Client: My starting design is a nanobody against a DUF1844 domain-containing protein from Planctomycetota.

The target sequence is: MSEEKKIIIDEDWKSQVEAEKAAAKSTKPEESPPADEQAFPTDPPMPPASFTILISTLATEAMMALGQMPHPVTGEVMSRPNQAKYLIDTIGMLKEKTAGNVTAEETSGVEELLHSLRMAYVSMPKPANESNAANS

The nanobody sequence is: QVQLVESGGGLVQAGGTLKLSCAASGSIRLILEMAWYRQAPGKQRELVASIDFLGSTEYADSVKGRFTISKDNAENTLYLRMNSLKPEDTAVYYCKALIMTERGVRDYWGQGTQVTVSS

The predicted pose of the binder on its target:
């Protein structure tokens, strides 16, 4: 197998769009030889932007932060309650900001998602706010 | 204790129609995605179609326009309507679901249902 923000002022946005399209079309890396990478490192193509992909991405990150999903590289399950709450609140904010501009199925899906994530959040073990040294 | 049960497979003539069902049961908080996969003898298992919790669908190129994936959220049931069936659609069809339970998010698979399309 064996290799880059702001709003476009002149041609910058076009260059950024072309880089994203190239990334969306690239496949596979790399492998091979031991190769040292060539002109363009592994930067696989991305799908077109969509509301569905954004919400699914945030949901996945929230589930990881809730300890509901293992880390894809390490396999470890870790809980980050503050990050989970932030991501859940972000999804709730997006639901409000997009109201009236999404399909009925998208509305129902985000509502079910938020309910499930919020229930998982309140079920997380609470950090001890009491002194455990006094109790040991 | 989440269980996926497929039904609706069978023998059909080329050009015919079948409808597969997959019912999910157990302690489910949220079904994030459901999909149909198929495996023909001697071949790798391949994605046929998927639908996520927002209603977004994807299809393999070989089935676009002929197969339709859908779901019934109230019954936690996935469907695959297969029209214009061809002999090359002969395979075992498996239901897969990515499901959040109290124990986390995991993939679950059904047992598979045989679809045979005769020439």
């Amino acid at each position: 197998m064996s290799e880059e923000k702001k709003i476009i002022i002149d041609e910058d946005w076009k260059s950024q769009v072309e880089a994203e399209k190239a990334a969306a079309k690239s496949t596979k890396p790399e492998e091979s030889p031991p190769a040292d990478e060539q002109a363009f490192p592994t930067d696989p193509p991305m799908p077109p932007a969509s509301f569905t992909i954004l919400i699914s991405t945030l949901a996945t990150e929230a589930m990881m932060a809730l300890g509901q999903m293992p880390h894809p590289v390490t396999g470890e399950v870790m809980s980050r309650p503050n990050q989970a709450k932030y991501l859940i609140d972000t999804i709730g904010m997006l639901k409000e900001k997009t109201a009236g501009n999404v399909t009925a199925e998208e509305t129902s899906g985000v509502e079910e998602l938020l309910h499930s994530l919020r229930m998982a959040y309140v079920s997380m073990p609470k950090p001890a706010n009491e002194s455990n040294a006094a109790n040991s | 204790q989440v269980q996926l049960v497929e039904s609706g497979g069978g023998l059909v003539q080329a050009g015919g129609t079948l409808k597969l069902s997959c019912a999910a049961s157990g302690s489910i908080r949220l079904i994030l995605e459901m999909a149909w996969y198929r495996q023909a003898p001697g071949k790798q298992r391949e994605l046929v179609a998927s639908i996520d919790f927002l209603g977004s669908t994807e299809y393999a190129d070989s089935v676009k326009g002929r197969f339709t994936i859908s779901k019934d959220n109230a019954e936690n049931t996935l469907y695959l309507r297969m029209n214009s069936l061809k002999p090359e659609d002969t395979a075992v069809y498996y239901c897969k679901a990515l499901i959040m339970t109290e124990r986390g998010v995991r993939d679950y698979w059904g047992q598979g249902t045989q679809v045979t399309v005769s020439s």

How does it sit?

Consultant: The structures and outcomes here are computed predictions, not measurements, and real binding may differ. Numbering runs sequentially along each chain, not by an antibody scheme.

The binder covers a mostly helical patch. In CDR1, Arg29 makes a backbone hydrogen bond to target Ser116, Leu30 lies against target Glu112, Leu113 and Ser116, and Leu32 meets target Met63. In CDR2, Phe53 and Leu54 share target Ile55 and Gly109. In CDR3, Met100 and Val105 reach target Gln68, in a loop. Framework Lys71 forms a salt bridge with target Glu105. Each trial is compared with the best design so far, the reference.

Client: Does changing Val105 to Leu make it bind more tightly?

Consultant: No, predicted binding is far weaker. Val105 touches target Met63, Gln68 and Met69, and pairs backbone to backbone with Gln68. With leucine, no reliable binding arrangement emerges. Perhaps the longer side chain cannot fit so close to the target's loop.

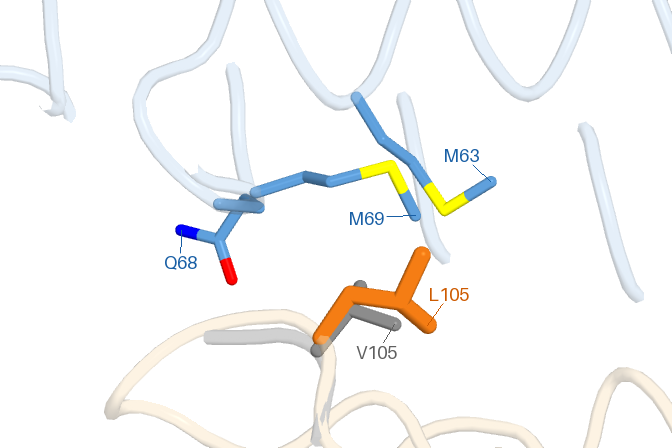
Val105 to Leu laid onto the earlier pose near target Met63, Gln68 and Met69, with the old side chain gray, the new orange and target residues blue. These views use one predicted model apiece and draw its polar contacts as dashes; a bond that most other predictions lack is treated as absent in the text.

Client: Would ordering Glu33 to Asp with Met100 to Trp give me a better binder?

Consultant: Yes, a much better one, by prediction. Neither acid at CDR1 position 33 keeps a steady hold on the target. Met100 touches only target Gln68, whereas tryptophan hydrogen-bonds to it and also spreads over Met63, Leu66, Ser116, Leu117 and Ala120. Binder Arg29 gains a hydrogen bond to Gln68 too, while Leu30 leaves Ser116. A broad ring covering this largely hydrophobic surface is a plausible explanation, though the trial cannot separate the mutations. Both enter the reference.

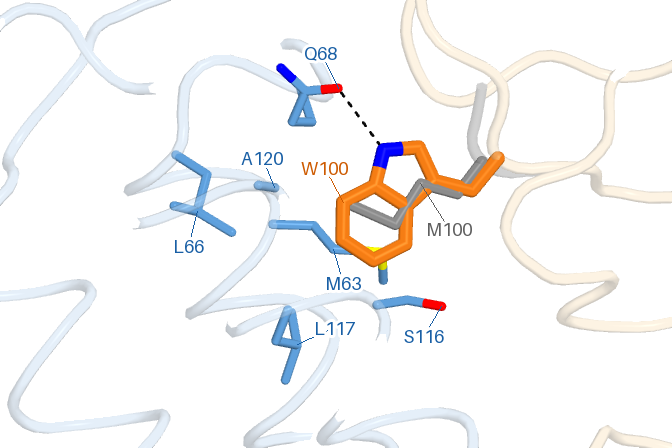
Met100 to Trp with target Met63, Leu66, Gln68, Ser116, Leu117 and Ala120.

Client: True or false: Leu32 to Trp would impair recognition of the target.

Consultant: True, recognition is predicted to suffer. Leucine touches only target Met63, and tryptophan adds Ala59 and Leu113. But the binder shifts, and its Val105, while gaining Met63, loses Met69 and the backbone bond to Gln68. The extra bulk seems to cost more elsewhere than it earns locally.

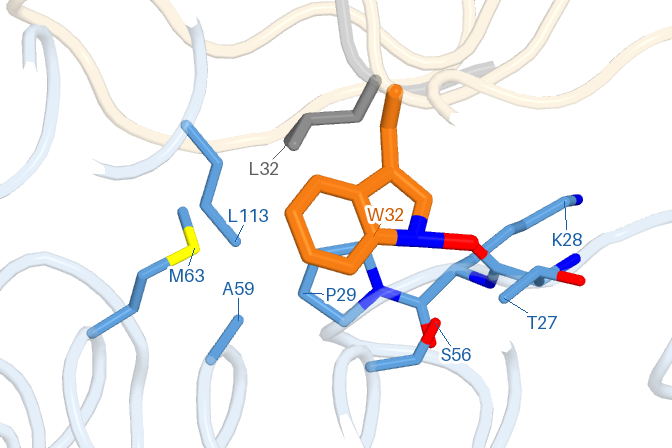
Leu32 to Trp with target residues including Ala59, Met63 and Leu113.

Client: Does Phe53 to His enhance binding?

Consultant: No, it sharply reduces predicted binding. Phenylalanine rests on target Ile55, Gly109 and Leu113, while histidine only grazes the last two. Binder Leu54 also loses target Glu106. A smaller, more polar ring probably covers this greasy patch poorly.

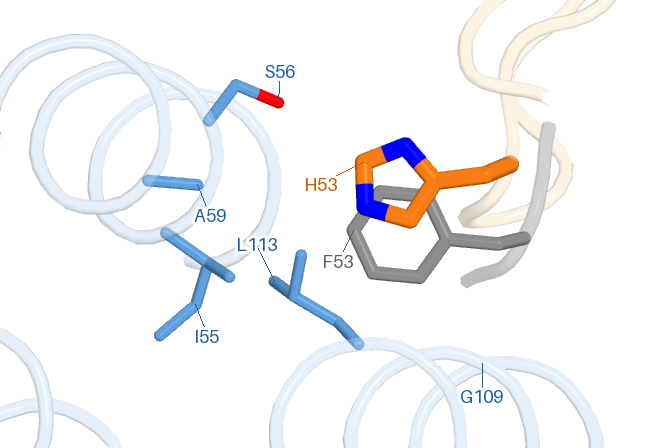
Phe53 to His with target residues including Ile55, Gly109 and Leu113.

Client: Would Leu30 to Lys with Leu54 to Asp be a stronger or weaker candidate?

Consultant: Far weaker, the predictions suggest. Lys30 gives up leucine's hold on target Glu112 and Leu113. Leu54 covers target Thr52, Ile55, Glu106, Gly109 and Val110, but aspartate meets only target Ile53, and the binder moves. Both mutations put charge where a hydrophobic side chain was nestled, so either could be responsible.

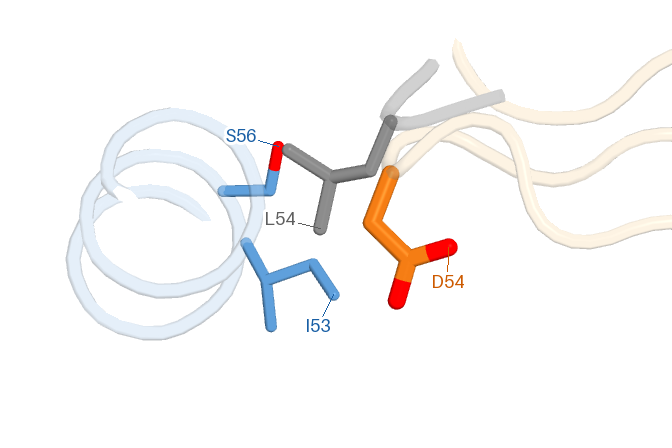
Leu54 to Asp near target Ile53 and Ser56, with the old binder laid onto the new pose.

Client: Does Leu32 to Ser with Val105 to Phe bind more tightly than the reference?

Consultant: No, binding is expected to be much weaker. The variant has no dependable placement, so its contacts are unknown. Serine removes the hydrophobic group beside target Met63, and phenylalanine may crowd target Gln68 and Met69, but I cannot divide the blame.

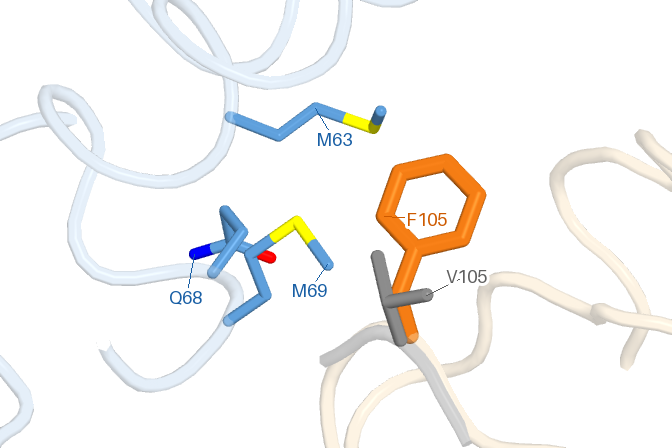
Val105 to Phe laid onto the earlier pose near target Met63, Gln68 and Met69.

Client: Would I get a better binder from Leu30 to Phe with Trp100 to Met?

Consultant: No, a far worse one is predicted. Phe30 keeps target Glu112 and Leu113 and adds Ser116. Met100 retains only a touch on target Gln68, and the hydrogen bonds to it from binder positions 100 and 29 both vanish. Losing tryptophan's coverage probably hurts, though Phe30 may contribute.

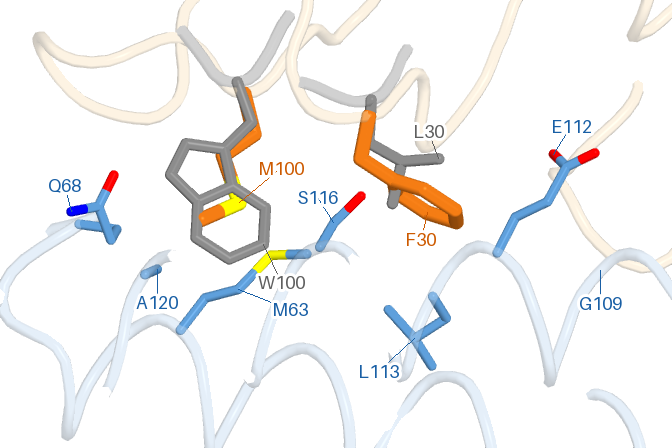
Trp100 to Met and Leu30 to Phe with target residues including Met63, Gln68, Glu112, Leu113 and Ser116.

Client: True or false: Leu30 to Tyr would impair recognition.

Consultant: True, and severely, in the prediction. Tyrosine keeps target Glu112 and Leu113, adds Ser116 and hydrogen-bonds to the backbone of Gly109. Meanwhile, binder Phe53 trades Gly109 for target Ser56. The ring may displace its neighbour, but the contacts alone don't explain so large a drop.

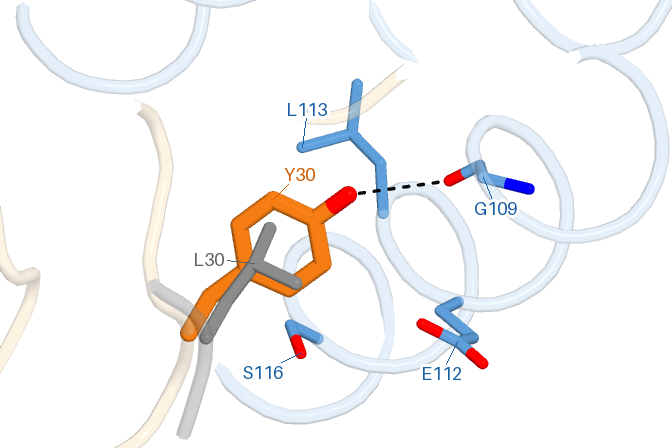
Leu30 to Tyr with target Gly109, Glu112, Leu113 and Ser116.

Client: Does Leu30 to Gly with Tyr59 to Gln enhance binding?

Consultant: No, modelled binding falls steeply. Glycine has no side chain to lay against target Glu112 and Leu113, and the binder shifts. CDR2 position 59 makes no lasting contact either way. The missing leucine is the likelier cause, although it isn't isolated here.

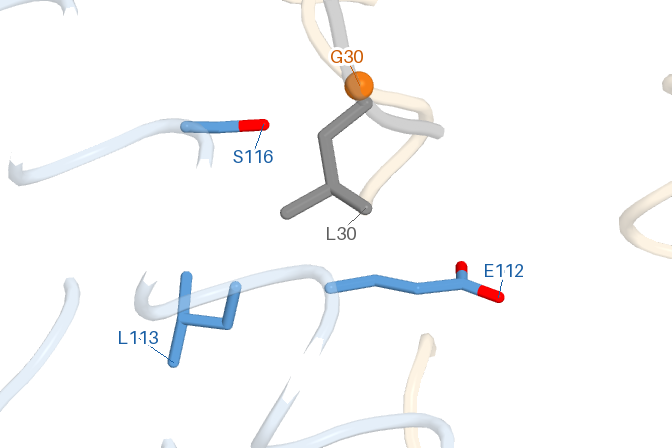
Leu30 to Gly with target Glu112, Leu113 and Ser116.

Client: Is Trp100 to Ser a stronger or weaker candidate?

Consultant: Much weaker, going by the prediction, with no trustworthy pose. Serine is presumably too small to span the surface from target Met63 and Leu66 to Leu117 and Ala120. As a lone mutation, it supports the idea that tryptophan anchors the reference.

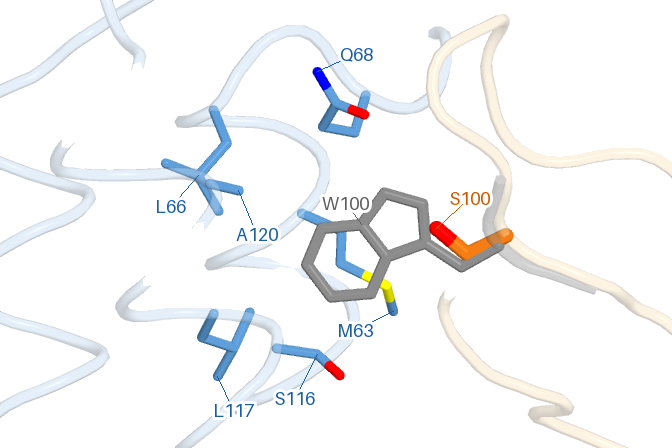
Trp100 to Ser laid onto the earlier pose near target Met63, Leu66, Gln68, Ser116, Leu117 and Ala120.

Client: Does Trp100 to Thr with Val105 to Trp tighten binding?

Consultant: No, predicted binding is far weaker, and where the binder sits is uncertain. Threonine removes the ring beside target Leu66 and Leu117, and a new ring by target Gln68 and Met69 does not appear to compensate. Either mutation might be enough to cause this.

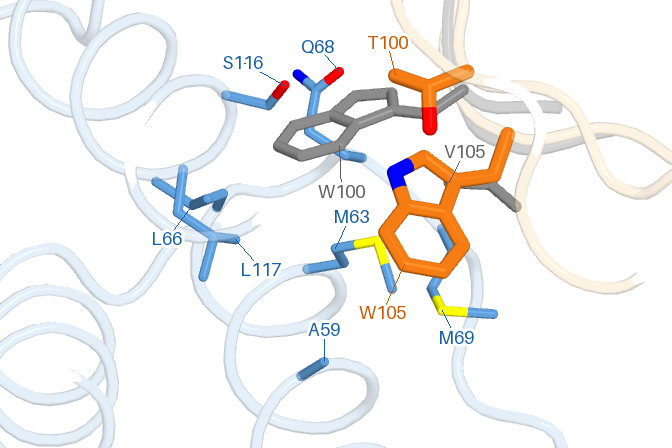
Trp100 to Thr and Val105 to Trp laid onto the earlier pose near target residues including Met63, Leu66, Gln68, Met69 and Leu117.

Client: Would ordering Leu54 to Pro give me a better binder?

Consultant: No, expect a much worse one. Proline keeps target Thr52 but loses Ile55, Glu106, Gly109 and Val110, and the binder repositions. Its short ring probably lacks the reach, and it may also distort the CDR2 backbone.

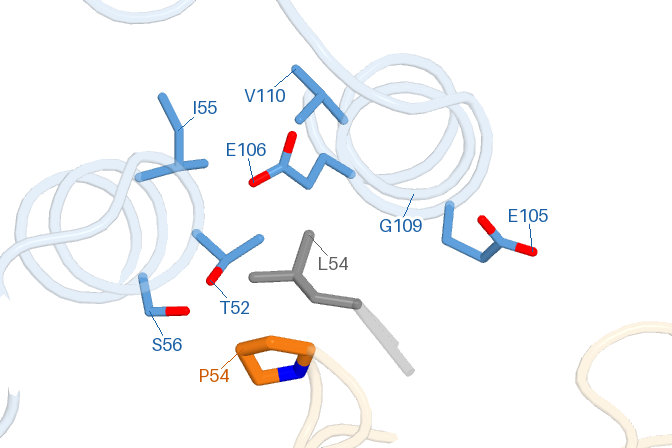
Leu54 to Pro with target residues including Thr52, Ile55, Glu106, Gly109 and Val110.

Client: True or false: Phe53 to Arg with Glu58 to Tyr would impair recognition.

Consultant: True, predicted recognition is badly impaired. Arg53 forms a salt bridge with target Glu112 but abandons Ile55, Gly109 and Leu113. Also in CDR2, Tyr58 loses the glutamate's contact with target Lys25, and the pose changes. An ion pair seems a poor exchange for hydrophobic packing, though both mutations may matter.

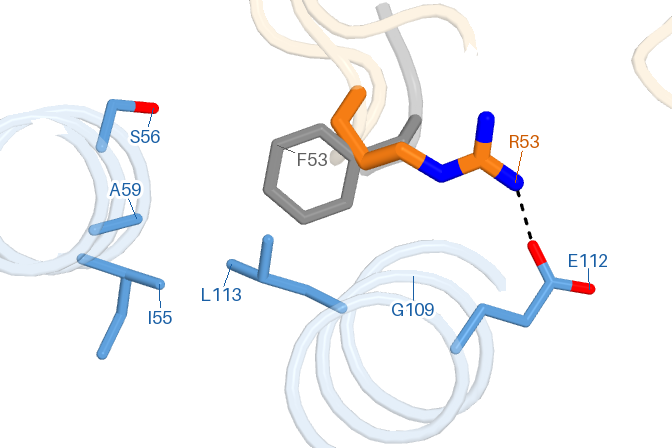
Phe53 to Arg with target residues including Ile55, Gly109, Glu112 and Leu113.

Client: Does Arg29 to Lys enhance binding?

Consultant: No, predicted binding is essentially unaltered. Lysine keeps the backbone hydrogen bond to target Ser116 but drops the bond to Gln68. The binder shifts, and its Trp100 leaves target Leu66. Those lost contacts appear dispensable here. The reference keeps arginine.

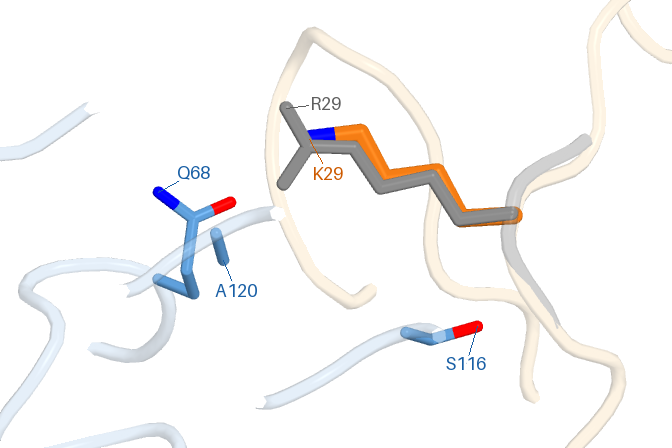
Arg29 to Lys with target Gln68, Ser116 and Ala120.

Client: Is Arg29 to Phe a stronger or weaker candidate?

Consultant: Far weaker, as modelled. Phenylalanine loses both hydrogen bonds and merely brushes target Ser116. The shift and Trp100's loss of target Leu66 also occur with lysine, so they hardly explain the difference. This position may need a flexible, positively charged side chain that lets it stay close to Ser116.

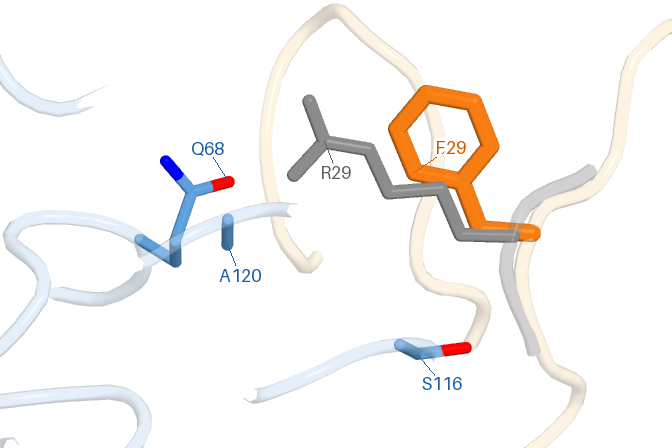
Arg29 to Phe with target Gln68, Ser116 and Ala120.

Client: Does Leu54 to Phe bind more tightly than the reference?

Consultant: Yes, it is predicted to bind more tightly. Phenylalanine keeps target Thr52, Ile55, Gly109 and Val110, while releasing Glu106. Binder Phe53 gains target Glu112 and Val105 settles against Gln68, though binder Ser56 leaves Thr52. The flat ring may fit better over the space left by the target's glycine. This mutation joins the reference.

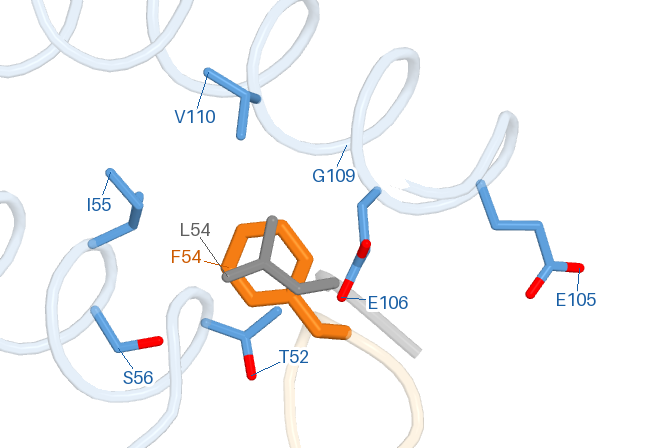
Leu54 to Phe with target residues including Thr52, Ile55, Glu106, Gly109 and Val110.

Client: Which design is best overall?

Consultant: The one combining Glu33 to Asp, Leu54 to Phe and Met100 to Trp. It is predicted to bind far better than the starting design, with a confidently modelled interface.

Its sequence is: QVQLVESGGGLVQAGGTLKLSCAASGSIRLILDMAWYRQAPGKQRELVASIDFFGSTEYADSVKGRFTISKDNAENTLYLRMNSLKPEDTAVYYCKALIWTERGVRDYWGQGTQVTVSS

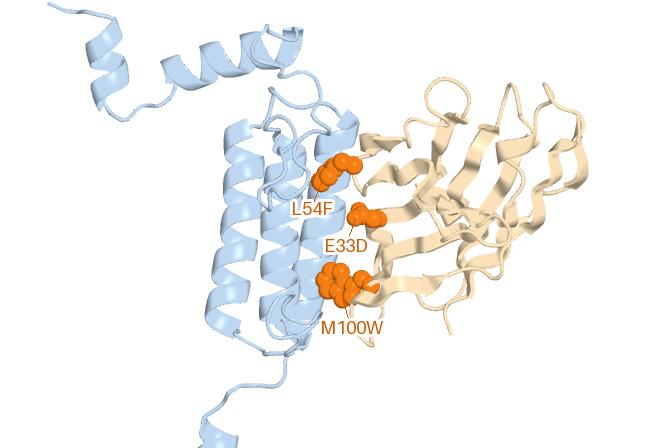
The final complex, with the target pale blue, the binder pale orange and the side chains that differ from the start as orange spheres.

Client: What does this target want from a binder?

Consultant: The predictions favor large hydrophobic rings at two sites. Binder Trp100 spans target Met63, Leu66, Leu117 and Ala120 and hydrogen-bonds to Gln68. Binder Phe53 and Phe54 together cover the patch around target Ile55, Gly109, Val110 and Leu113.

Elsewhere they favor modest aliphatic side chains: Leu30 against target Leu113, Leu32 against Met63, and Val105 with its backbone paired to Gln68. Position 29 takes arginine or lysine, and Asp33 has no demonstrated role of its own.

They argue against shrinking position 100, polar or charged residues at 53 and 54, proline at 54, rings at 29, 30 or 32, removing the side chain at 30, and anything bulkier than valine at 105. An added contact or hydrogen bond is not expected to help if it unsettles the packing around it.